The target is a bacterial rhodanese-like domain-containing protein.

Target sequence: MTTRKWYLPALASLVFGVLGCSERKVDNRDIEFIGLTQLRVLMDEARGNPDKLLLIDPRIASEFAAGHLPGAVNIRLPEVDRAAGRDPMIARHSHIVVYGNDPGSAVAQGMTKKLISRRYKNVRMFAGGIAEWRKAGFALEQSAPEPGG

Starting minibinder sequence: MSDKDSEILDSLIDEFYDILSSNPSLSGMKEAKKILDRIISEFGPSSSQRRELELNFDDYVEKNILRPRQ

Modelled complex:
Amino acid sequence: MTTRKWYLPALASLVFGVLGCSERKVDNRDIEFIGLTQLRVLMDEARGNPDKLLLIDPRIASEFAAGHLPGAVNIRLPEVDRAAGRDPMIARHSHIVVYGNDPGSAVAQGMTKKLISRRYKNVRMFAGGIAEWRKAGFALEQSAPEPGG
Amino acid sequence: MSDKDSEILDSLIDEFYDILSSNPSLSGMKEAKKILDRIISEFGPSSSQRRELELNFDDYVEKNILRPRQ
Repeated sequence: MTTRKWYLPALASLVFGVLGCSERKVDNRDIEFIGLTQLRVLMDEARGNPDKLLLIDPRIASEFAAGHLPGAVNIRLPEVDRAAGRDPMIARHSHIVVYGNDPGSAVAQGMTKKLISRRYKNVRMFAGGIAEWRKAGFALEQSAPEPGG
Repeated sequence: MSDKDSEILDSLIDEFYDILSSNPSLSGMKEAKKILDRIISEFGPSSSQRRELELNFDDYVEKNILRPRQ
């Protein structure tokens, strides 16, 4: 009969266990995709109902300012990662779509997986991103670059 | 590139961006740079993917290492 202590280690383990279970494990296979046509339908519907779609551009601010999909919001990975749980502004949207520059965009894949792991609902990636949007002949929005970067 | 190599690359990229988002320190920068260099040298990413990784690393360094904390 050696050392067995239930009172302090169990309470500490329980607290850390609860905090450690806030995120779901995800990989690239968990990413769901949306195509250009379906995205354009959602974007059109969101004009009449802004809570219908949050279109996330996770690229650095200078890239966003130079050109982004109409109505996109520049949300960076640290902003989601630092949040203590789900952000109500993000969560109120019926659909969340993430895009990057092109199908190889790892920052878009990373943001998509982070949102899924934080248990946001209806998260999809528009894999073709800026490249497919331009190739289809659609215009980008531009923003003034933020001072100081 | 094999399916196994692609899974390793994806895992390295995930670790890279996890560091960029969660560790704003000099040790985070050194770890992320080591991973970035490994991705470039061992996997030869496309020019577009390489540019993305480098731009995000440079932005991270600028915001967390080169500029004073606010």

All structures here are computed, and every statement about binding is a prediction drawn from a modeled interface, not a measurement.

## Candidate 1

D10W+L55D alters both of the binder's contact helices. Asp10, in helix 1, hydrogen-bonds to the target's Asn28, while Leu55, in helix 3, grazes the target's Ile60 and Glu63. The candidate is predicted to bind far worse than the starting design, which remains the current lead. No reliable bound arrangement emerges. Tryptophan may be a poor substitute at a small polar contact, and the new aspartate could repel Glu63.

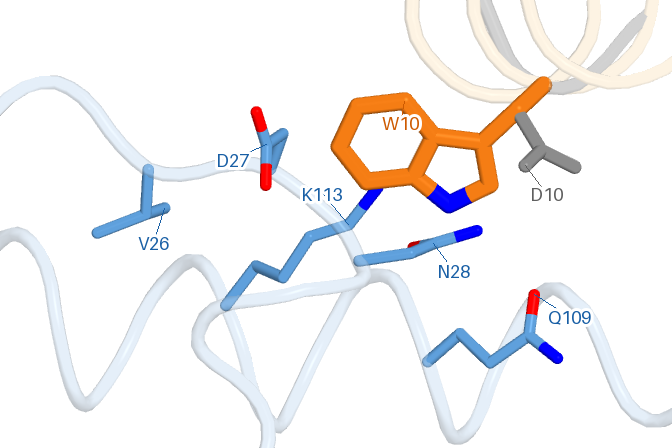
D10W overlaid on the earlier pose near target Asn28 and Lys113, with the old side chain gray, the new one orange and target residues blue. The close-ups each come from a single predicted structure, whose polar contacts are dashed; the text follows the consensus of the predictions, so the two can differ.

## Candidate 2

Y17K+E52K replaces two residues that share a target patch. Tyr17, in helix 1, rests against the target's Leu77, Ala106 and Val107. Glu52, in helix 3, lies against target residues Ser105 through Val107, hydrogen-bonding to Ser105 and the backbone of Ala106 and Val107. The pair underperforms badly in silico, and its placement is uncertain. Lysine probably suits neither site: it brings charge to a nonpolar surface and cannot accept hydrogen bonds as glutamate does.

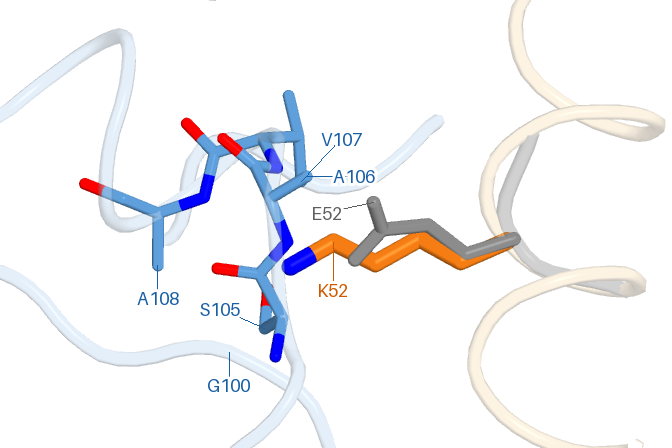
E52K overlaid on the earlier pose, beside target Ser105, Ala106 and Val107.

## Candidate 3

Y17W+S21W enlarges Tyr17 and Ser21, one helical turn along. The serine contacts the target's Leu77, Pro78 and Asp81 and hydrogen-bonds to Asp81. This candidate is predicted to bind more tightly and becomes the current lead.

Trp17 keeps Ala106 and Val107, loses Leu77 and adds a hydrogen bond to the Ala106 backbone. Trp21 covers Leu77 and Pro78 but gives up Asp81. Greater nonpolar coverage or the new bond may explain the gain, though neither swap is tested alone.

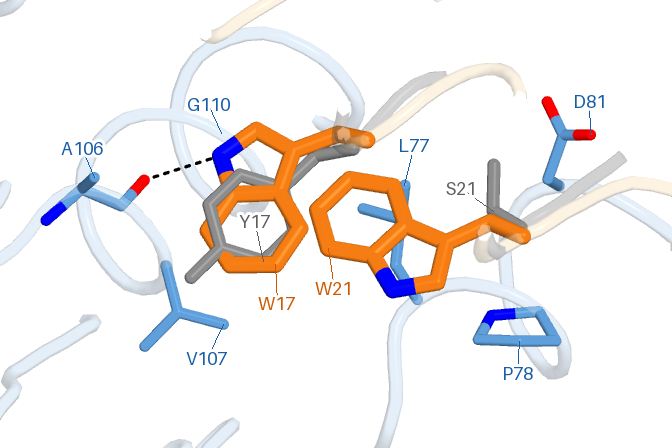
Y17W and S21W with target Leu77, Pro78, Asp81, Ala106 and Val107.

## Candidate 4

W21N+D59W takes Trp21 off the target's Leu77 and Pro78 and replaces Asp59 in helix 3, which touches the target's Ile60 and forms a salt bridge with its Arg76. Predicted binding is far weaker than for the current lead, and the complex cannot be modeled with confidence. Losing the salt bridge is a plausible cause, although asparagine also offers less nonpolar surface at position 21.

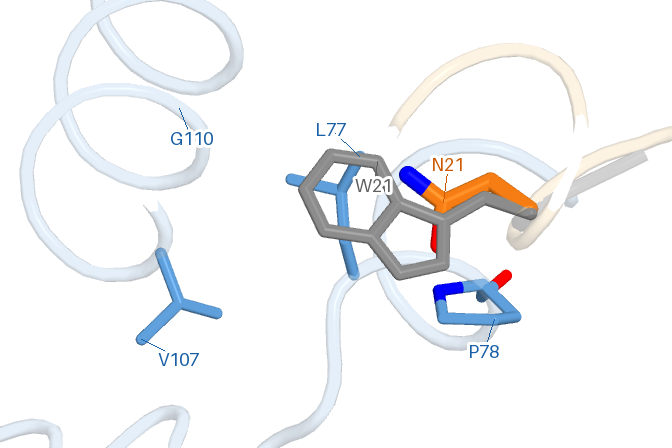
W21N overlaid on the earlier pose, near target Leu77 and Pro78.

## Candidate 5

I13S+W21S puts serines in helix 1 in place of Ile13, which brushes the target's Ala106, and Trp21, which covers its Leu77 and Pro78. The result is predicted to bind much worse and is set aside.

Ser21 recovers its original contacts, including the Asp81 hydrogen bond, and the binder's Gln49 now lies against the target's Gly104. Ser13 makes no lasting contact. These changes do not explain so large a drop; Ile13 may help support the binder's own fold.

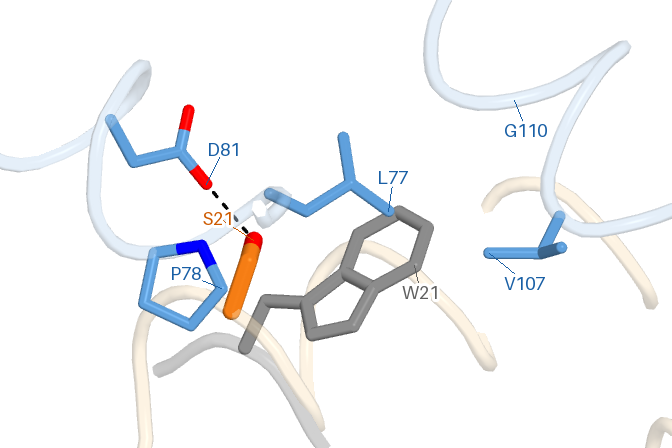
W21S with target Leu77, Pro78 and Asp81.

## Candidate 6

E52Y+R69M replaces Glu52, hydrogen-bonded to the target's Ser105–Val107 loop and helix start, and Arg69, a binder loop residue with no persistent target contact. The candidate falls far below the current lead in silico and has no dependable docked structure. Position 52 is the likelier cause, since a bulky, neutral ring can hardly reproduce a carboxylate's bonds to the backbone.

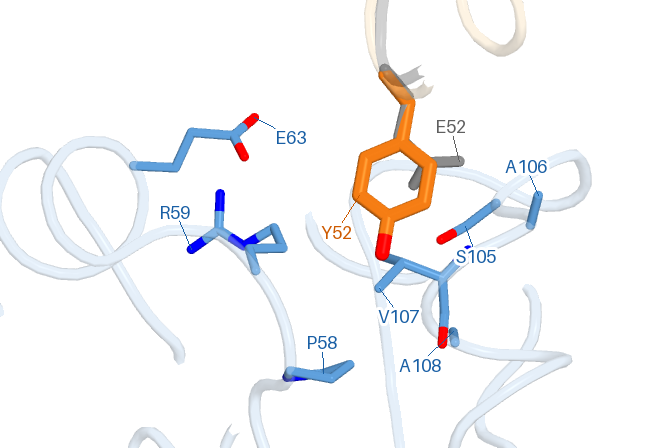
E52Y overlaid on the earlier pose, near target Ser105 through Ala108.

## Candidate 7

W17Y+K63I restores tyrosine where Trp17 contacts the target's Ala106 and Val107 and bonds to the Ala106 backbone. It also replaces Lys63 in helix 3, which skims the target's Ala61. Binding is predicted to be far weaker, with no trustworthy pose. The contacts leave this largely unexplained, as tyrosine works in the starting design. It may fit less well beside Trp21, or isoleucine may disturb helix 3.

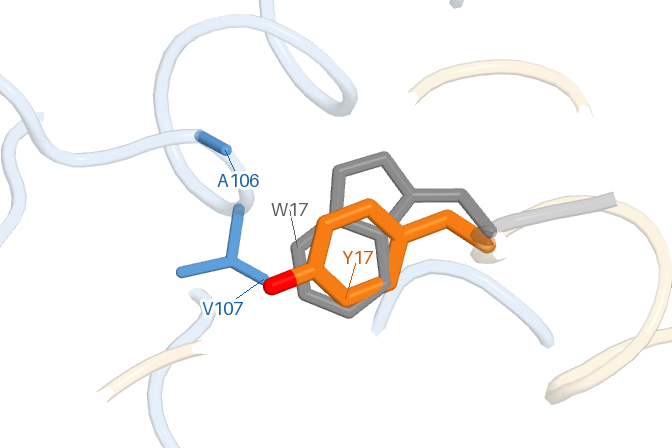
W17Y beside target Ala106 and Val107.

## Candidate 8

S48H+E52Y changes neighboring turns of helix 3, where Ser48 hydrogen-bonds to the target's Asp102 and Glu52 to its Ser105–Val107 stretch. In silico, the candidate underperforms by a wide margin, and its binding mode is unresolved. Both rings may crowd a loop that suits compact polar groups. Tyr52 has now fared poorly with different partners, which strengthens the suspicion against it.

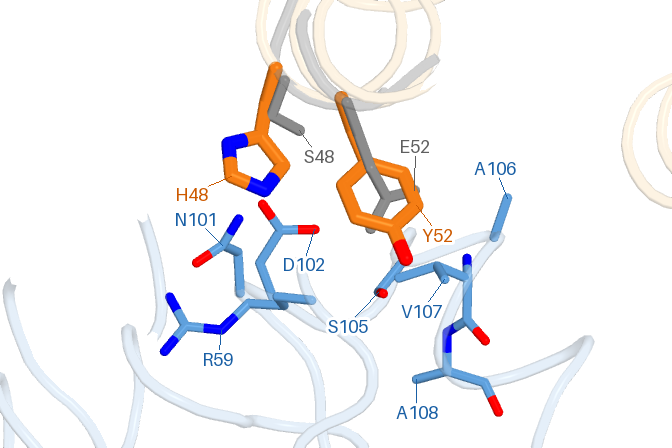
S48H and E52Y overlaid on the earlier pose, near target Asp102 and Ser105 through Ala108.

## Candidate 9

W17L+Q49L introduces leucine for Trp17, which sits on the target's Ala106 and Val107 and bonds to the Ala106 backbone, and for Gln49 in helix 3, which bonds to the target's Gly104 backbone. The candidate is predicted to bind better, so both swaps enter the current lead.

Leu17 keeps the nonpolar contacts with Ala106 and Val107, while Leu49 only grazes Gly104 and Ala106. Both hydrogen bonds disappear, suggesting that neither is essential. Leucine may fit this surface more comfortably, and it also favors helices, but the credit cannot be divided.

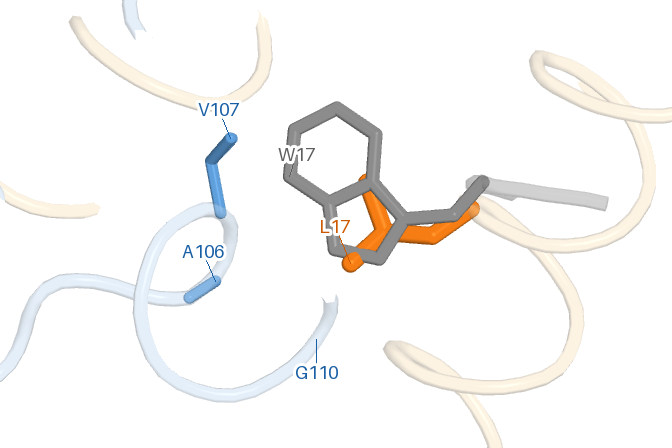
W17L with target Ala106, Val107 and Gly110.

## Candidate 10

D14I+W21H alters helix 1 at Asp14, the salt-bridge partner of the target's Lys113, and Trp21, now resting on the target's Leu77, Pro78 and Gly110. It is predicted to bind far more weakly than the current lead, and no convincing complex forms in the model. Isoleucine cannot pair with Lys113, and histidine is smaller and more polar than tryptophan; either could contribute.

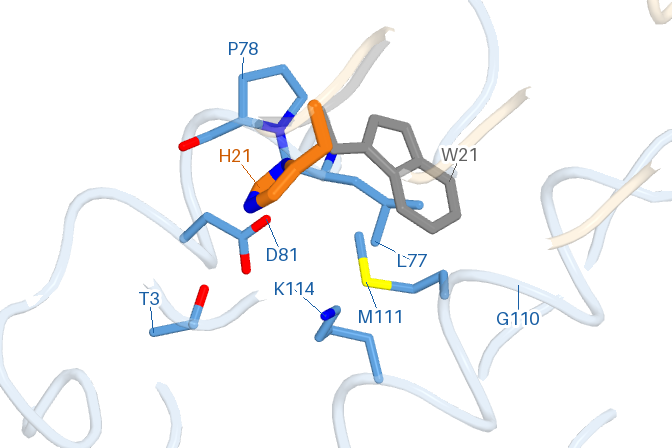
W21H overlaid on the earlier pose, near target Leu77, Pro78, Asp81 and Gly110.

## Candidate 11

W21A+N56F shrinks Trp21, which covers the target's Leu77, Pro78 and Gly110, and replaces Asn56 in helix 3, a hydrogen-bond partner of the target's Arg76. The pair underperforms in silico and is not kept.

Ala21 contacts Leu77, Pro78 and Asp81, and its backbone bonds to the target's Arg82, which the binder's Pro24 also meets. Phe56 leans on the target's Val107 but loses the Arg76 bond. The new contacts apparently do not make up for those given up.

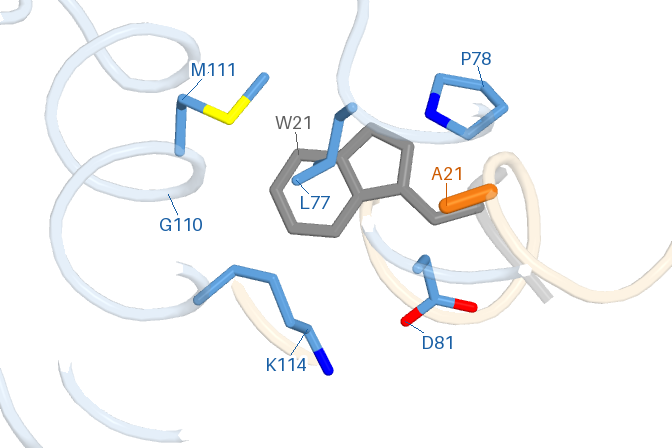
W21A with target Leu77, Pro78, Asp81 and Gly110.

## Candidate 12

E52Y+L53Y places tyrosines side by side in helix 3, replacing Glu52, with its bonds to the target's Ser105–Val107 stretch, and Leu53, which lightly touches the target's Ala106. The candidate is predicted to bind far worse, and its position on the target is uncertain. Loss of the glutamate again offers the simplest explanation, perhaps compounded by crowding from the second ring.

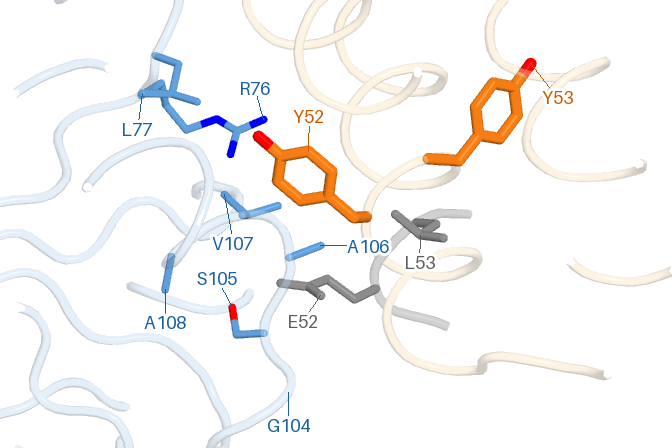
E52Y and L53Y overlaid on the earlier pose, near target Arg76, Leu77 and Gly104 through Ala108.

## Candidate 13

L17F+E52V makes Leu17, on the target's Ala106 and Val107, aromatic and puts a small branched residue in place of Glu52, which bonds to their backbone. This combination strongly underperforms the current lead in silico and yields no reliable pose. Because position 17 has accommodated other rings, valine is the more likely culprit. If so, bulk is not the only problem at position 52, and its hydrogen bonds matter too.

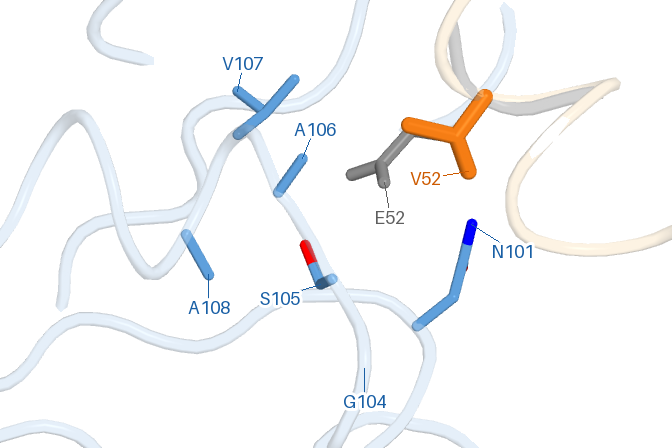
E52V overlaid on the earlier pose, near target Gly104 through Ala108.

## Candidate 14

D18S+W21S places two serines in helix 1. Asp18 makes only glancing contact with the target's Lys114, and Trp21 lies over its Leu77, Pro78 and Gly110. Predicted to bind more tightly, this candidate becomes the current lead.

Ser21 contacts Leu77, Pro78 and Asp81 and again hydrogen-bonds to Asp81, which Ser18 brushes. In the starting design Asp18 sits near that same acidic target residue, so removing its charge may ease the approach. W21S also appears in candidate 5, with the opposite outcome, so its value probably depends on the surrounding residues.

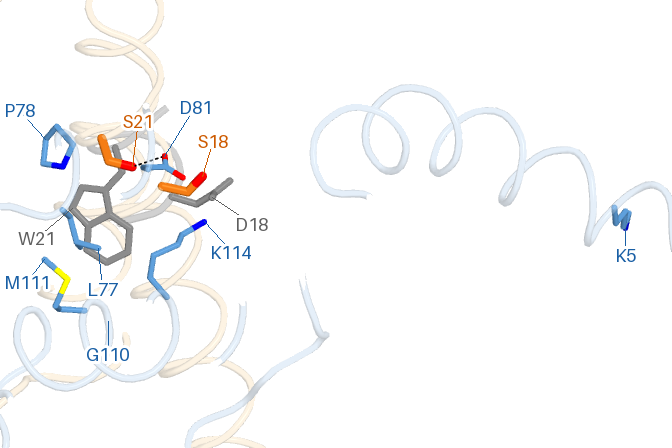
D18S and W21S with target Leu77, Pro78, Asp81 and Lys114.

## Candidate 15

I13M+L55N changes two residues with little direct contact: Ile13 grazes the target's Ala106, and Leu55 its Ile60 and Glu63. The candidate is predicted to bind much more weakly and is dropped.

The binder shifts, leaving Met13 just touching the target's Leu77 and Asn55 without a consistent partner. Binder Leu17 loses its contact with Val107, and Glu52 no longer presses against Ala106. The replaced residues may therefore help position the side chains that carry the interface.

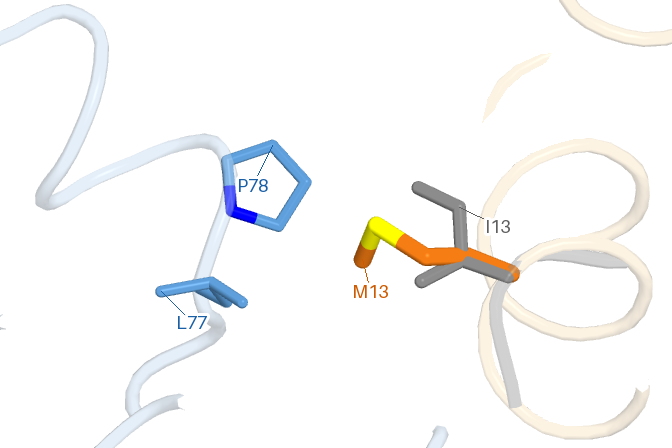
I13M near target Leu77 and Pro78, with the old binder overlaid on the new pose.

## Candidate 16

L17E+S48R introduces charges at Leu17, now against the target's Leu77, Ala106 and Val107, and at Ser48, which bonds to the target's Asp102. Binding is predicted to be far worse, and the model settles on no clear arrangement. Burying glutamate on a nonpolar patch is probably costly. Arginine could in principle pair with Asp102, but may be too long for a site filled by serine.

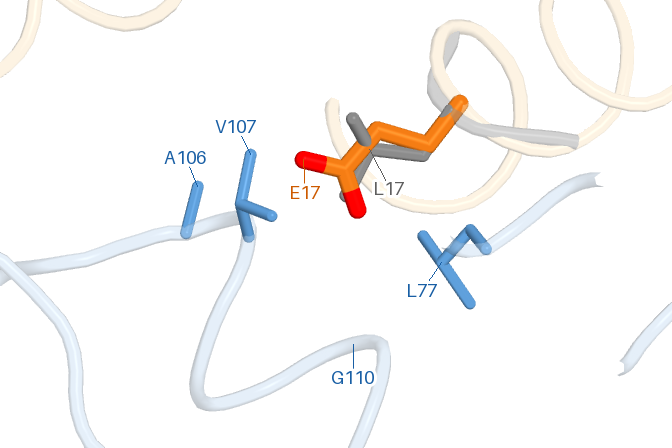
L17E overlaid on the earlier pose, near target Leu77, Ala106 and Val107.

## Candidate 17

D14E+L53I makes conservative swaps at Asp14, salt-bridged to the target's Lys113, and Leu53, which skims its Ala106. The pair underperforms severely in silico, without a dependable pose, and the current lead stands. The contacts offer no clear reason. Glutamate's extra length could misalign the salt bridge, or isoleucine's branching could disturb helix 3.

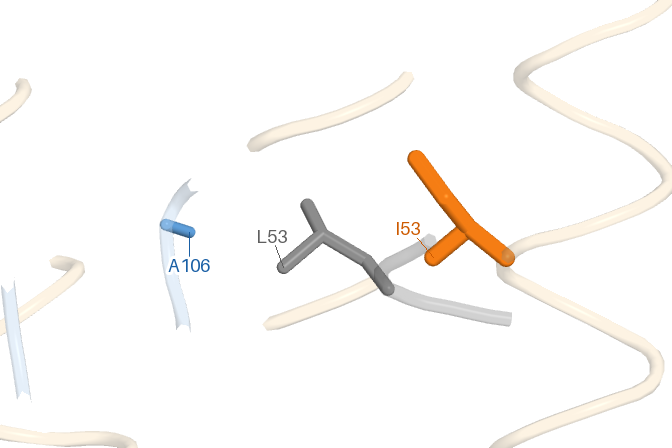
L53I overlaid on the earlier pose, beside target Ala106.

## What the predictions favor

The best design overall is candidate 14, which differs from the start by Y17L+D18S+Q49L, with position 21 back at serine. It is predicted to bind far better than the starting design, and its interface is modeled with confidence.

Final sequence: MSDKDSEILDSLIDEFLSILSSNPSLSGMKEAKKILDRIISEFGPSSSLRRELELNFDDYVEKNILRPRQ

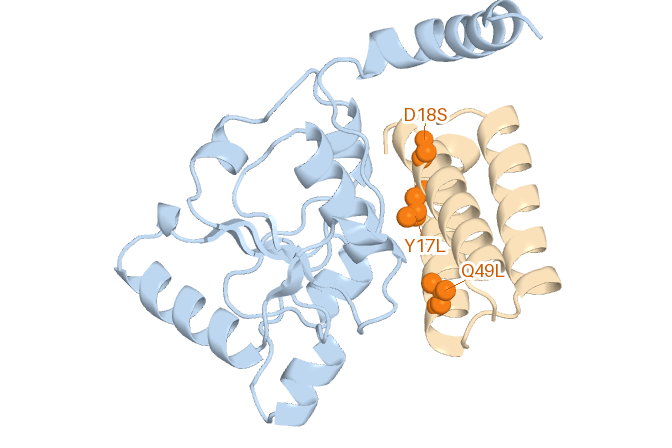
The whole final complex, with the target pale blue, the binder pale orange and side chains that differ from the start shown as orange spheres.

The predictions favor a nonpolar center surrounded by matched polar contacts. At binder position 17, leucine suits the target's Leu77, Ala106 and Val107; tyrosine and tryptophan can also fit, whereas candidates with a charge there fare poorly. Glu52 appears the least replaceable residue, bonding to the target's Ser105 and the backbone of Ala106 and Val107. Near the target's Asp81, the favored pairing is a neutral Ser18 with a hydrogen-bonding Ser21.

Around this center, the best design keeps acidic Glu7, Asp14 and Asp59 opposite the target's Arg29, Lys113 and Arg76, respectively. Its short polar Asp10, Ser48 and Asn56 bond to the target's Asn28, Asp102 and Arg76. Binder Lys63 remains near the like-charged Arg76, although the one candidate replacing it does far worse in silico.

Because every swap comes with a partner, these preferences are inferences. They argue against replacing Glu52, putting charge on the nonpolar patch, trading the polar contacts for bulky or hydrophobic groups, and treating Ile13, Leu53 or Leu55 as free to change because they touch the target so lightly.